# Shaping a nanobody against a Bacillus coahuilensis protein

The starting design is a 125-residue nanobody that sits across a short N-terminal helix and neighbouring strands of its target, a cytosolic protein from Bacillus coahuilensis, or possibly one domain of it.

The target: MAFRDMFRRFQQECETSDHHKENTLQTHYYKASVDHVFQSVESLIKANGYTIQTVSKEHGEIMAGKGKVFLVSTILVLRPFEVAVDFKLTTDKGSLTGAYPKLRGEIEEFYKMLDKDLTLVKR

The starting nanobody: QVQLVESGGGSVQAGGSLRLSCAASGKTYSIIYMGWFRQAPGKEREGVAALQTVIGSTYYADSVKGRFTVSLDNAKNTVYLQMNSLKPEDTALYYCAAFVLLGRGRGRGYETDYWGQGTQVTVSA

Modelled complex:
Amino acid sequence: MAFRDMFRRFQQECETSDHHKENTLQTHYYKASVDHVFQSVESLIKANGYTIQTVSKEHGEIMAGKGKVFLVSTILVLRPFEVAVDFKLTTDKGSLTGAYPKLRGEIEEFYKMLDKDLTLVKR
Amino acid sequence: QVQLVESGGGSVQAGGSLRLSCAASGKTYSIIYMGWFRQAPGKEREGVAALQTVIGSTYYADSVKGRFTVSLDNAKNTVYLQMNSLKPEDTALYYCAAFVLLGRGRGRGYETDYWGQGTQVTVSA
């Protein structure tokens, strides 16, 4: 029995990726320093009511929570001034009515806020 | 690289209580779940309880709901299992486990588990 079997079947999640089927959930890339990107992601997470638990610049990760929603942001440096930002939101089934659309809407809002603060690079 | 050390096992009579502890050390910031499994002789290892380290969600096996409570002390990186109303069928080797996930935002999460060596719980009729 894998450890994930204790919890994964009770969860719903929404995440971004380079080739996501939904266009609004495809990974955003920014022309910015990695430090500026971290600062912008930390600021938007806090502004949206999340409490940050972990910031790891070494692993390019930020972990945060808001109520029953667990957030992970992944920040990857591809080359100088080209930085990818991804999000994954997870919640338990039944904890939010219509959870997936709500999680998707939060990610779409995160990217809108980042796009205003940073220069989006089409990839 | 996470190390887990269990303690608190022992022998009690049915109806008694025990509290297990599991101290985590190493790269503990990457742990997103901690929990307890058990294995009785001749049986498969089964999940007992788990806790999400950030939002505090808990998960229990049906056989222990209402009797067992999992909790976390973040300052000590220590997870506990309070076991009340113990039954002979709770007799098992209890393992602490930690679930680590890195890099998941790109849809390519790296998942791994770390396990302790176990602590024996024996419940006599």
């Amino acid at each position: 029995m894998a450890f994930r079997d204790m919890f994964r079947r009770f969860q719903q999640e929404c995440e971004t990726s380079d080739h996501h089927k939904e266009n609004t959930l495809q990974t955003h890339y920014y022309k910015a320093s990695v430090d500026h990107v971290f600062q912008s992601v930390e600021s938007l997470i806090k502004a949206n009511g999340y409490t940050i638990q972990t910031v790891s610049k070494e692993h390019g990760e930020i972990m945060a929570g808001k109520g029953k929603v667990f957030l992970v942001s992944t920040i990857l440096v591809l080359r100088p001034f080209e930085v990818a930002v991804d999000f994954k939101l997870t919640t338990d089934k039944g904890s939010l009515t219509g959870a997936y659309p709500k999680l998707r809407g939060e990610i779409e809002e995160f990217y809108k806020m980042l796009d205003k603060d940073l220069t989006l690079v089409k990839r | 690289q996470v190390q887990l050390v269990e303690s608190g096992g022992g022998s009690v009579q049915a109806g008694g209580s025990l509290r297990l502890s599991c101290a985590a050390s190493g790269k503990t910031y990457s742990i997103i779940y901690m929990g307890w499994f058990r294995q009785a002789p001749g049986k498969e290892r089964e999940g007992v309880a788990a806790l999400q380290t950030v939002i505090g969600s808990t998960y229990y096996a049906d056989s222990v709901k209402g009797r067992f409570t999992v909790s976390l002390d973040n300052a000590k990186n220590t997870v506990y299992l309070q076991m009340n109303s113990l039954k002979p069928e709770d007799t098992a080797l209890y393992y602490c486990a930690a679930f680590v996930l890195l890099g998941r935002g790109r849809g390519r999460g790296y998942e791994t588990d770390y396990w302790g060596q176990g602590t024996q719980v024996t419940v006599s009729a």

Numbering runs sequentially along each chain, with no antibody numbering scheme. All structures and effects here come from computer prediction, and none has been measured.

The binder's Y33, F37, A50, Y59 and F99 gather around F3, M6 and F7 of the target's helix. The binder's I32, V54 and I55 cover a second greasy patch around target F70, while CDR3 reaches along the strands. Each variant is compared with its parent, the best design up to that point.

## Around the target's N-terminal helix

Does the Y33R variant gain or lose affinity for the target? It is predicted to lose a great deal, and is discarded. In the parent, this CDR1 tyrosine rests on target F3 and F7 and hydrogen-bonds to target Q11. With arginine, the complex has no reliable modelled arrangement. A flexible, charged chain is probably a poor substitute for a ring among phenylalanines.

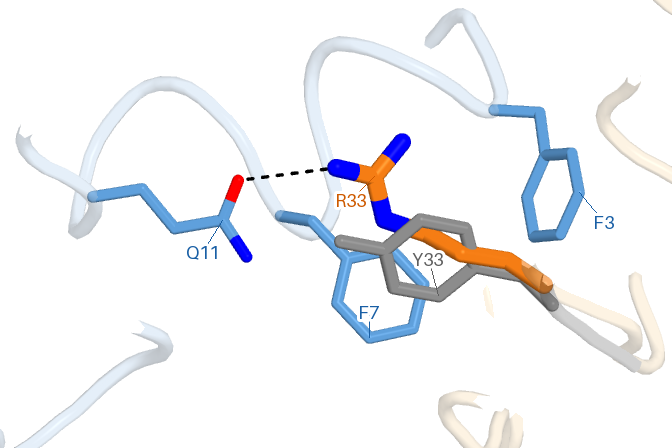
Y33R beside target F3, F7 and Q11, with the old side chain gray, the new one orange and target residues blue. These views use one predicted model apiece and draw its polar contacts as dashes; the description keeps to bonds found in a majority of the models.

Does F99L enhance binding? Yes, the model predicts that it does, and this variant becomes the parent. The CDR3 phenylalanine touches target F3 and F7, whereas leucine keeps only F3. The binder's A50 now reaches F7, and its E111 switches salt-bridge partner from target R8 to R4. A smaller side chain may let the helix settle differently, though the contacts alone do not explain the gain.

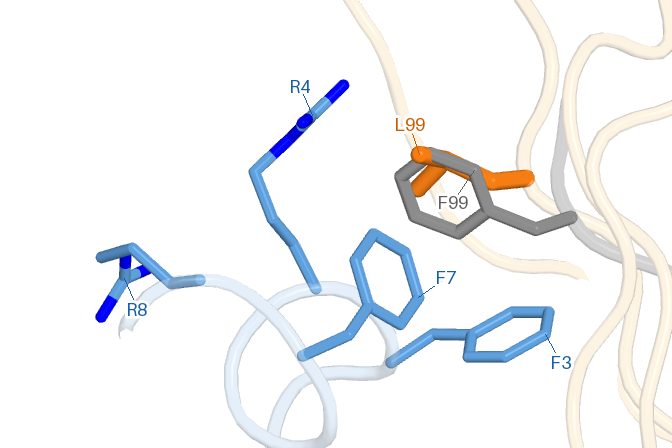
F99L with target F3, R4, F7 and R8.

How would Y33D change the binder's engagement with the target? It sharply weakens predicted engagement, so the tyrosine stays. Aspartate still touches target F3 but gives up F7 and the hydrogen bond to Q11. Since both charges fare badly here, the site seems to favor an uncharged ring whose tip can reach a polar partner.

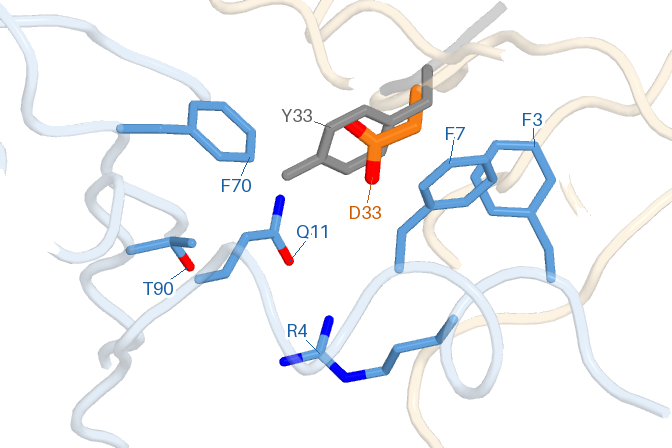
Y33D with target F3, R4, F7, Q11, F70 and T90.

Is G35S/Y59P/G107S an improvement or a regression over the parent? It is a large regression in computed binding, and is dropped. The binder's S35 adds contact with target F3 and F7, and S107 finds no lasting partner. In CDR2, proline at 59 keeps target F7 but loses the tyrosine's contact with F10 and its hydrogen bonds to Q11 and D92. That makes Y59P the likeliest culprit, although the swaps are not tested separately.

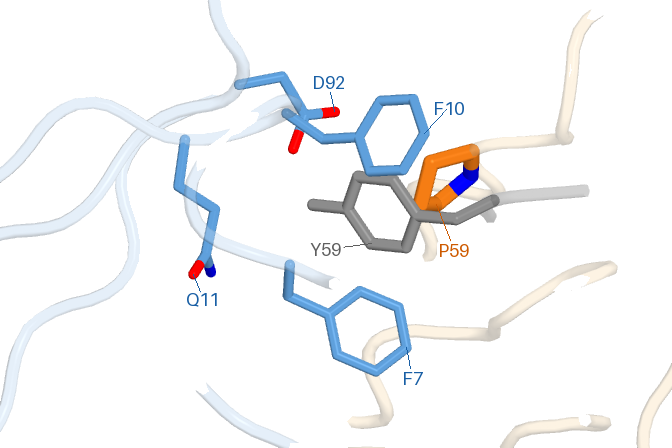
Y59P with target F7, F10, Q11 and D92.

## The loops facing the target's strands

Does K27R/Q52E/S57K leave affinity intact? No, predicted affinity drops steeply, and the parent stands. Before the swaps, the binder's K27 grazes target H59, its Q52 lies on target F70, and its S57 grazes target D92. Afterwards the model cannot place the binder with confidence. A new negative charge against F70 could be costly, but no single swap can be blamed.

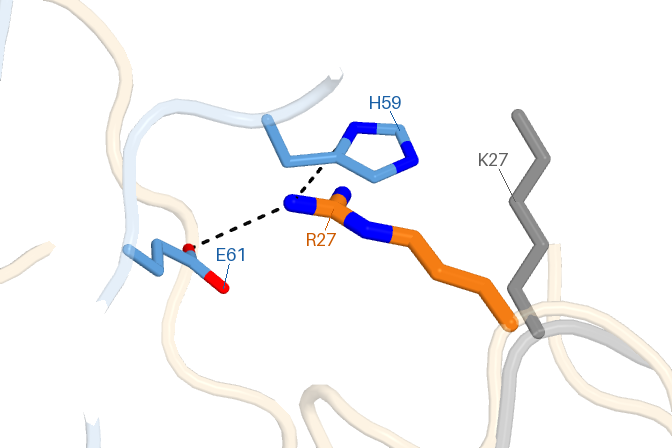
K27R with target H59 and E61.

Does Y29W/I32D/A98S/E111L still hold onto the target as well as the parent? No, its predicted hold is far weaker, and it is set aside. Again no dependable complex emerges. The swaps enlarge a CDR1 ring lying on target S56 and H59, alter a marginal contact with target F3, and remove the salt bridge to target R4. They also put aspartate where the binder's I32 covers target M63 and F70, plausibly the harshest change, because burying a charge is expensive.

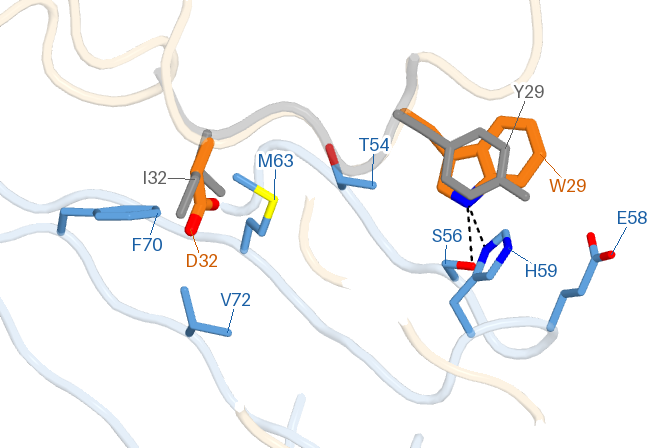
Y29W and I32D with target residues including S56, H59, M63 and F70.

Would you expect L101K to gain or lose affinity? It loses affinity in the prediction, so leucine is kept. This CDR3 leucine lies against target E61 and V72. Lysine retains both and adds M63, yet forms no salt bridge with E61. It may be bringing an unpaired charge onto a partly greasy surface.

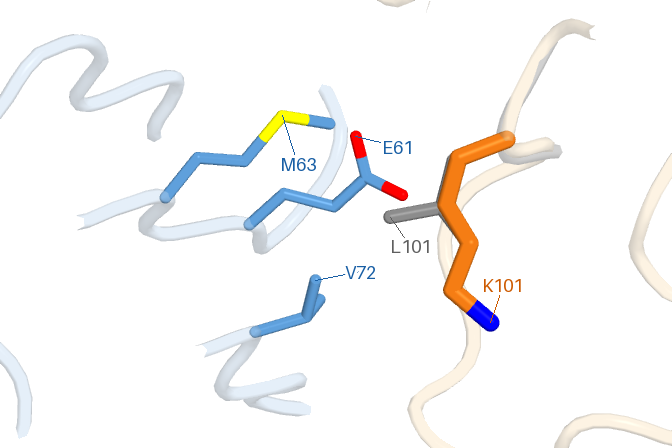
L101K with target E61, M63 and V72.

Does Y29F/S30G/G105Y/G109F enhance binding? Yes, modelled binding improves, and all these swaps pass into the new parent. In CDR3, position 109 goes from having no stable partner to laying a ring across target E15, T74, D86, F87 and K88. The binder's F29 gives up the hydrogen bond to target H59 but keeps touching it and adds E61. Its G30 remains peripheral, and Y105 has no consistent contact. The newly covered strand surface is the most plausible source of the gain, though this variant cannot establish that.

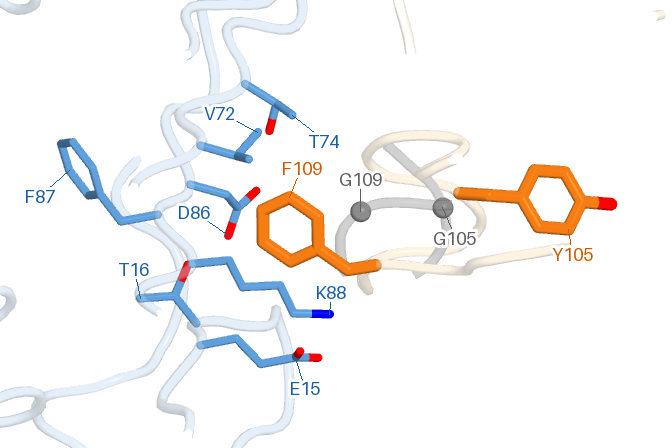
G109F and G105Y with target residues including E15, T74, D86, F87 and K88.

How would F29Q/G30Y/V54N/A98Y change engagement? It greatly weakens computed engagement, and is not kept. The binder's Q29 loses the ring's contacts, Y30 picks up target E61 and M63, and Y98 only skims target F3. In CDR2, V54 fits against target Q53, M63, A64 and F70, whereas asparagine keeps only F70. A polar amide may suit that largely hydrophobic spot poorly, but the other swaps could contribute.

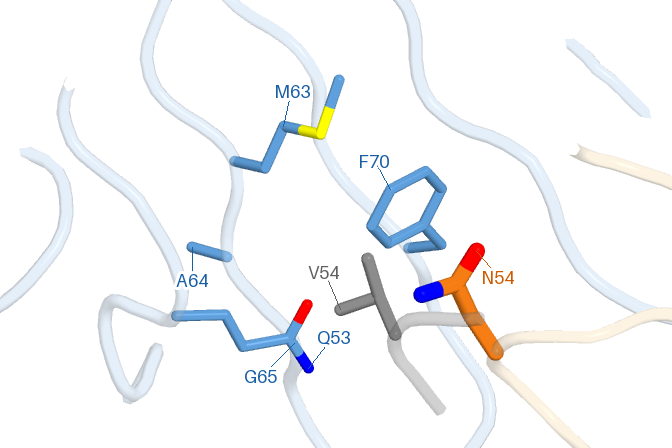
V54N with target Q53, M63, A64, G65 and F70.

In terms of binding, is A50M/G103H/E111Y an improvement or a regression? It is a predicted regression, so the parent remains. The binder's M50 touches the same helix residues as alanine, and H103 adds hydrogen bonds to target T74 and D86. Its Y111 hydrogen-bonds to target E13 and K88 and removes a like-charge encounter with E13, but sacrifices the salt bridges to R4 and K88. Lost charge pairing or crowding at position 50 might outweigh the additions.

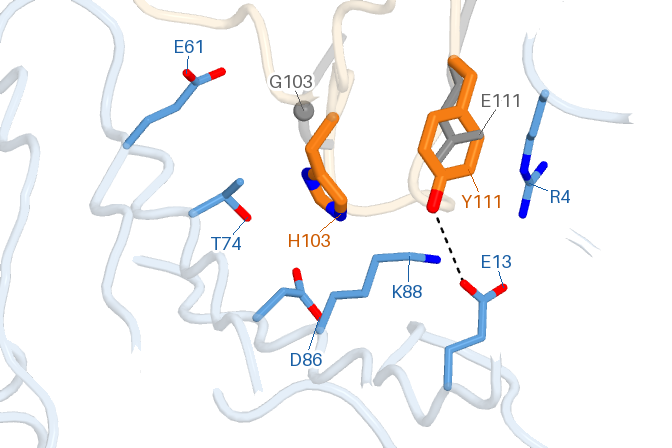
E111Y and G103H with target R4, E13, E61, T74, D86 and K88.

Does V54Q/Y59H/L101G/D113S leave affinity intact? No, it is expected to fall a long way, and the variant is discarded. The binder's Q54 gains a backbone hydrogen bond to target Q53 but loses A64. Its H59 keeps target F7 and F10 without the tyrosine's hydrogen bonds to Q11 and D92. G101 nearly lets go of target V72, and S113 drops the hydrogen bond to the backbone of target F3. With so many sites disturbed, the loss cannot be assigned to one.

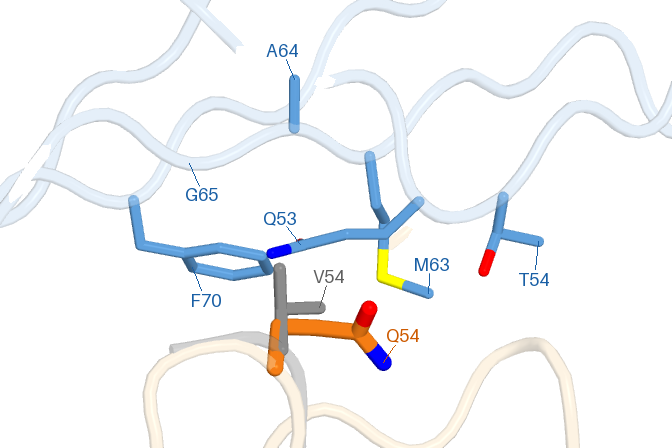
V54Q with target Q53, T54, M63, A64, G65 and F70.

## CDR3 and its neighbouring loops

Does R104G still hold onto the target as well as before? Yes, about as well in the prediction, and the parent is retained. The arginine forms salt bridges with target D18 and D86 and a hydrogen bond to target Y29, all of which glycine loses. However, the binder's R108 steps in, pairing with D18, bonding to Y29 and touching D86. That substitution probably cushions the loss.

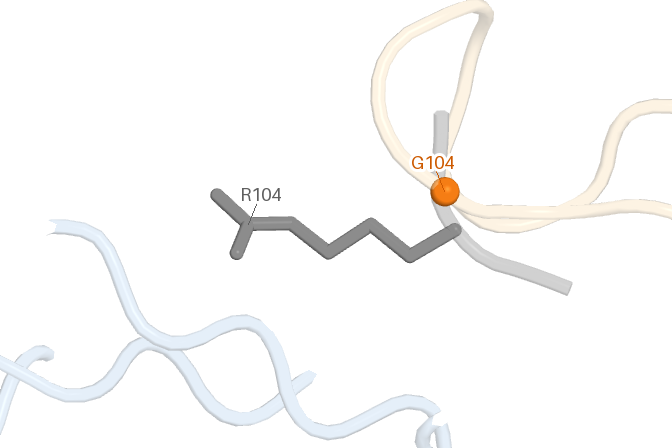
R104G, with the old binder overlaid on the new pose and no target residue near enough to draw.

Does F29S/G107I/T112D gain or lose affinity? It gains predicted affinity and becomes the parent. The binder's S29 only brushes the surface that the ring covered, while its K27 now touches target H59 and forms a salt bridge with E61. I107 loses glycine's backbone hydrogen bond to target D18, R104 loses its salt bridges, and D112 only skims target R4. The new side chains make little contact themselves, so the benefit may come from repositioned loops.

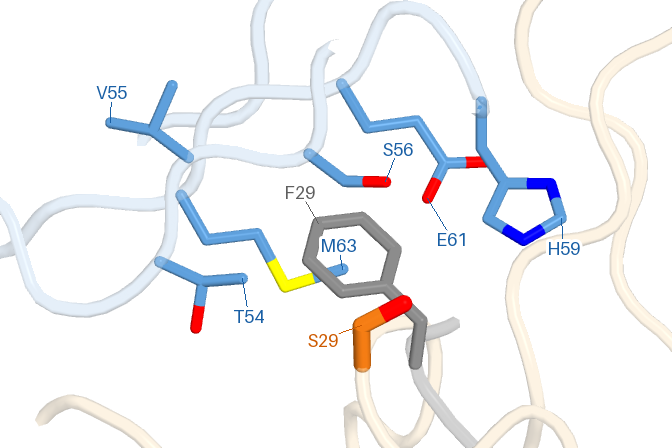
F29S with target T54, V55, S56, H59, E61 and M63.

Does T53A enhance binding? No, computed binding is essentially unaltered, and threonine stays. This CDR2 position hydrogen-bonds to target Q53 through the backbone, which alanine does equally well. The side chain appears to matter little.

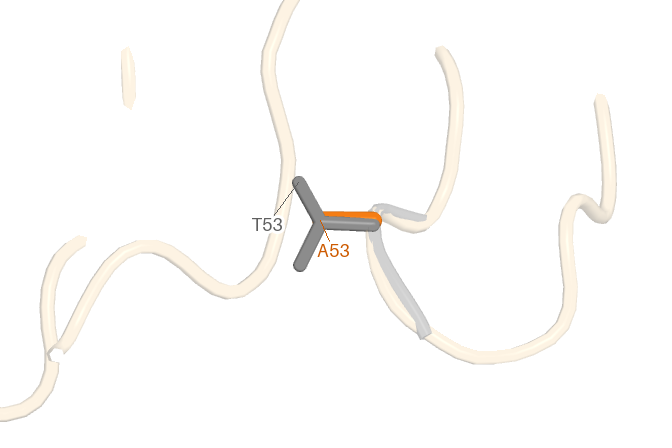
T53A, with no target residue near enough to draw.

How would F109R change engagement? It weakens engagement in the model, so phenylalanine is kept. The ring spans target E15, V72, T74, D86, F87 and K88, but arginine settles on none of them, despite the acidic residues there. The binder's R108 also loses its links to target D18 and Y29. This lone swap suggests that the ring both covers the strands and steadies the surrounding loop.

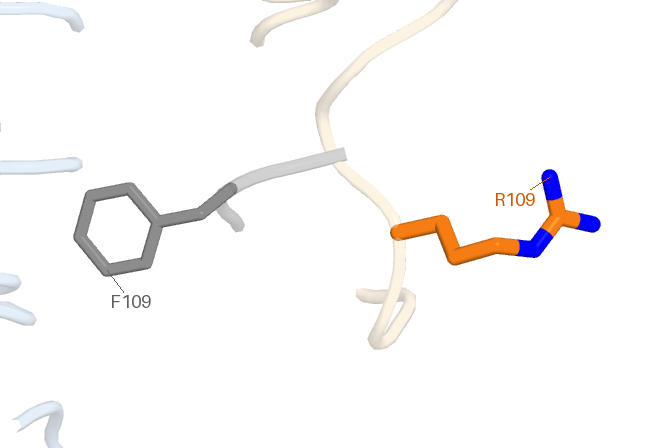
F109R, with the old binder overlaid on the new pose and no target residue near enough to draw.

Is L99N an improvement or a regression? It is neither, with predicted binding about on par, and the parent stays. Leucine here touches target F3, R4 and F7, while asparagine keeps only F3. Since leucine outperforms phenylalanine and asparagine matches leucine, modest size may count for more than greasiness at this position.

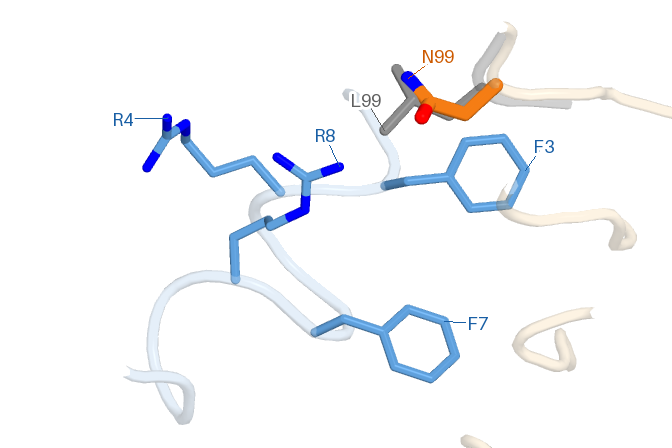
L99N with target F3, R4, F7 and R8.

## The whole interface

The best design carries Y29S/S30G/F99L/G105Y/G107I/G109F/T112D. It is predicted to bind far better than the starting nanobody, and its interface is modelled with confidence.

Its sequence: QVQLVESGGGSVQAGGSLRLSCAASGKTSGIIYMGWFRQAPGKEREGVAALQTVIGSTYYADSVKGRFTVSLDNAKNTVYLQMNSLKPEDTALYYCAALVLLGRYRIRFYEDDYWGQGTQVTVSA

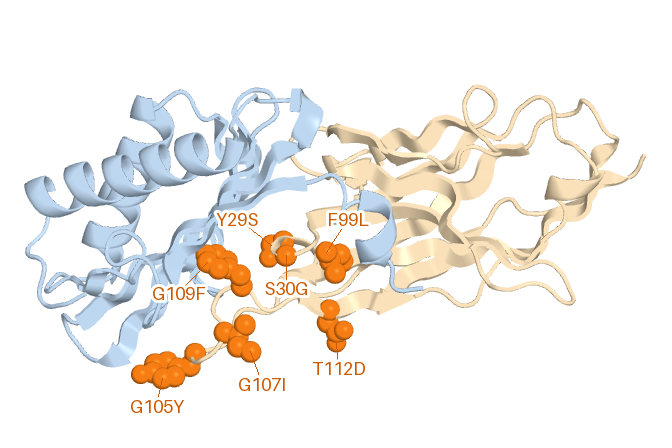
The final complex, with the target pale blue, the binder pale orange and side chains that differ from the start as orange spheres.

At the target's helix, the predictions favor enclosing F3, M6 and F7 with the binder's Y33, F37 and A50, plus a modest side chain at 99. Tyrosine at 33 has direct support, and tyrosine at 59, which bonds to target Q11 and D92, has support from combined swaps. Acidic residues at binder positions 111 and 113 pair with target R4, R8 and K88, and also appear worth keeping.

On the strands, the predictions favor hydrophobic side chains at binder positions 32, 54, 55 and 101 around target M63 and F70. They also favor phenylalanine at 109 near target T74 and F87, with an arginine available for target D18 and D86. Binder positions 29, 53 and 104 can accept small residues.

The swaps to avoid are either charge at binder position 33, lysine at 101 and arginine at 109. Charged or polar replacements facing target F70 also look unfavorable, although they appear only alongside other changes.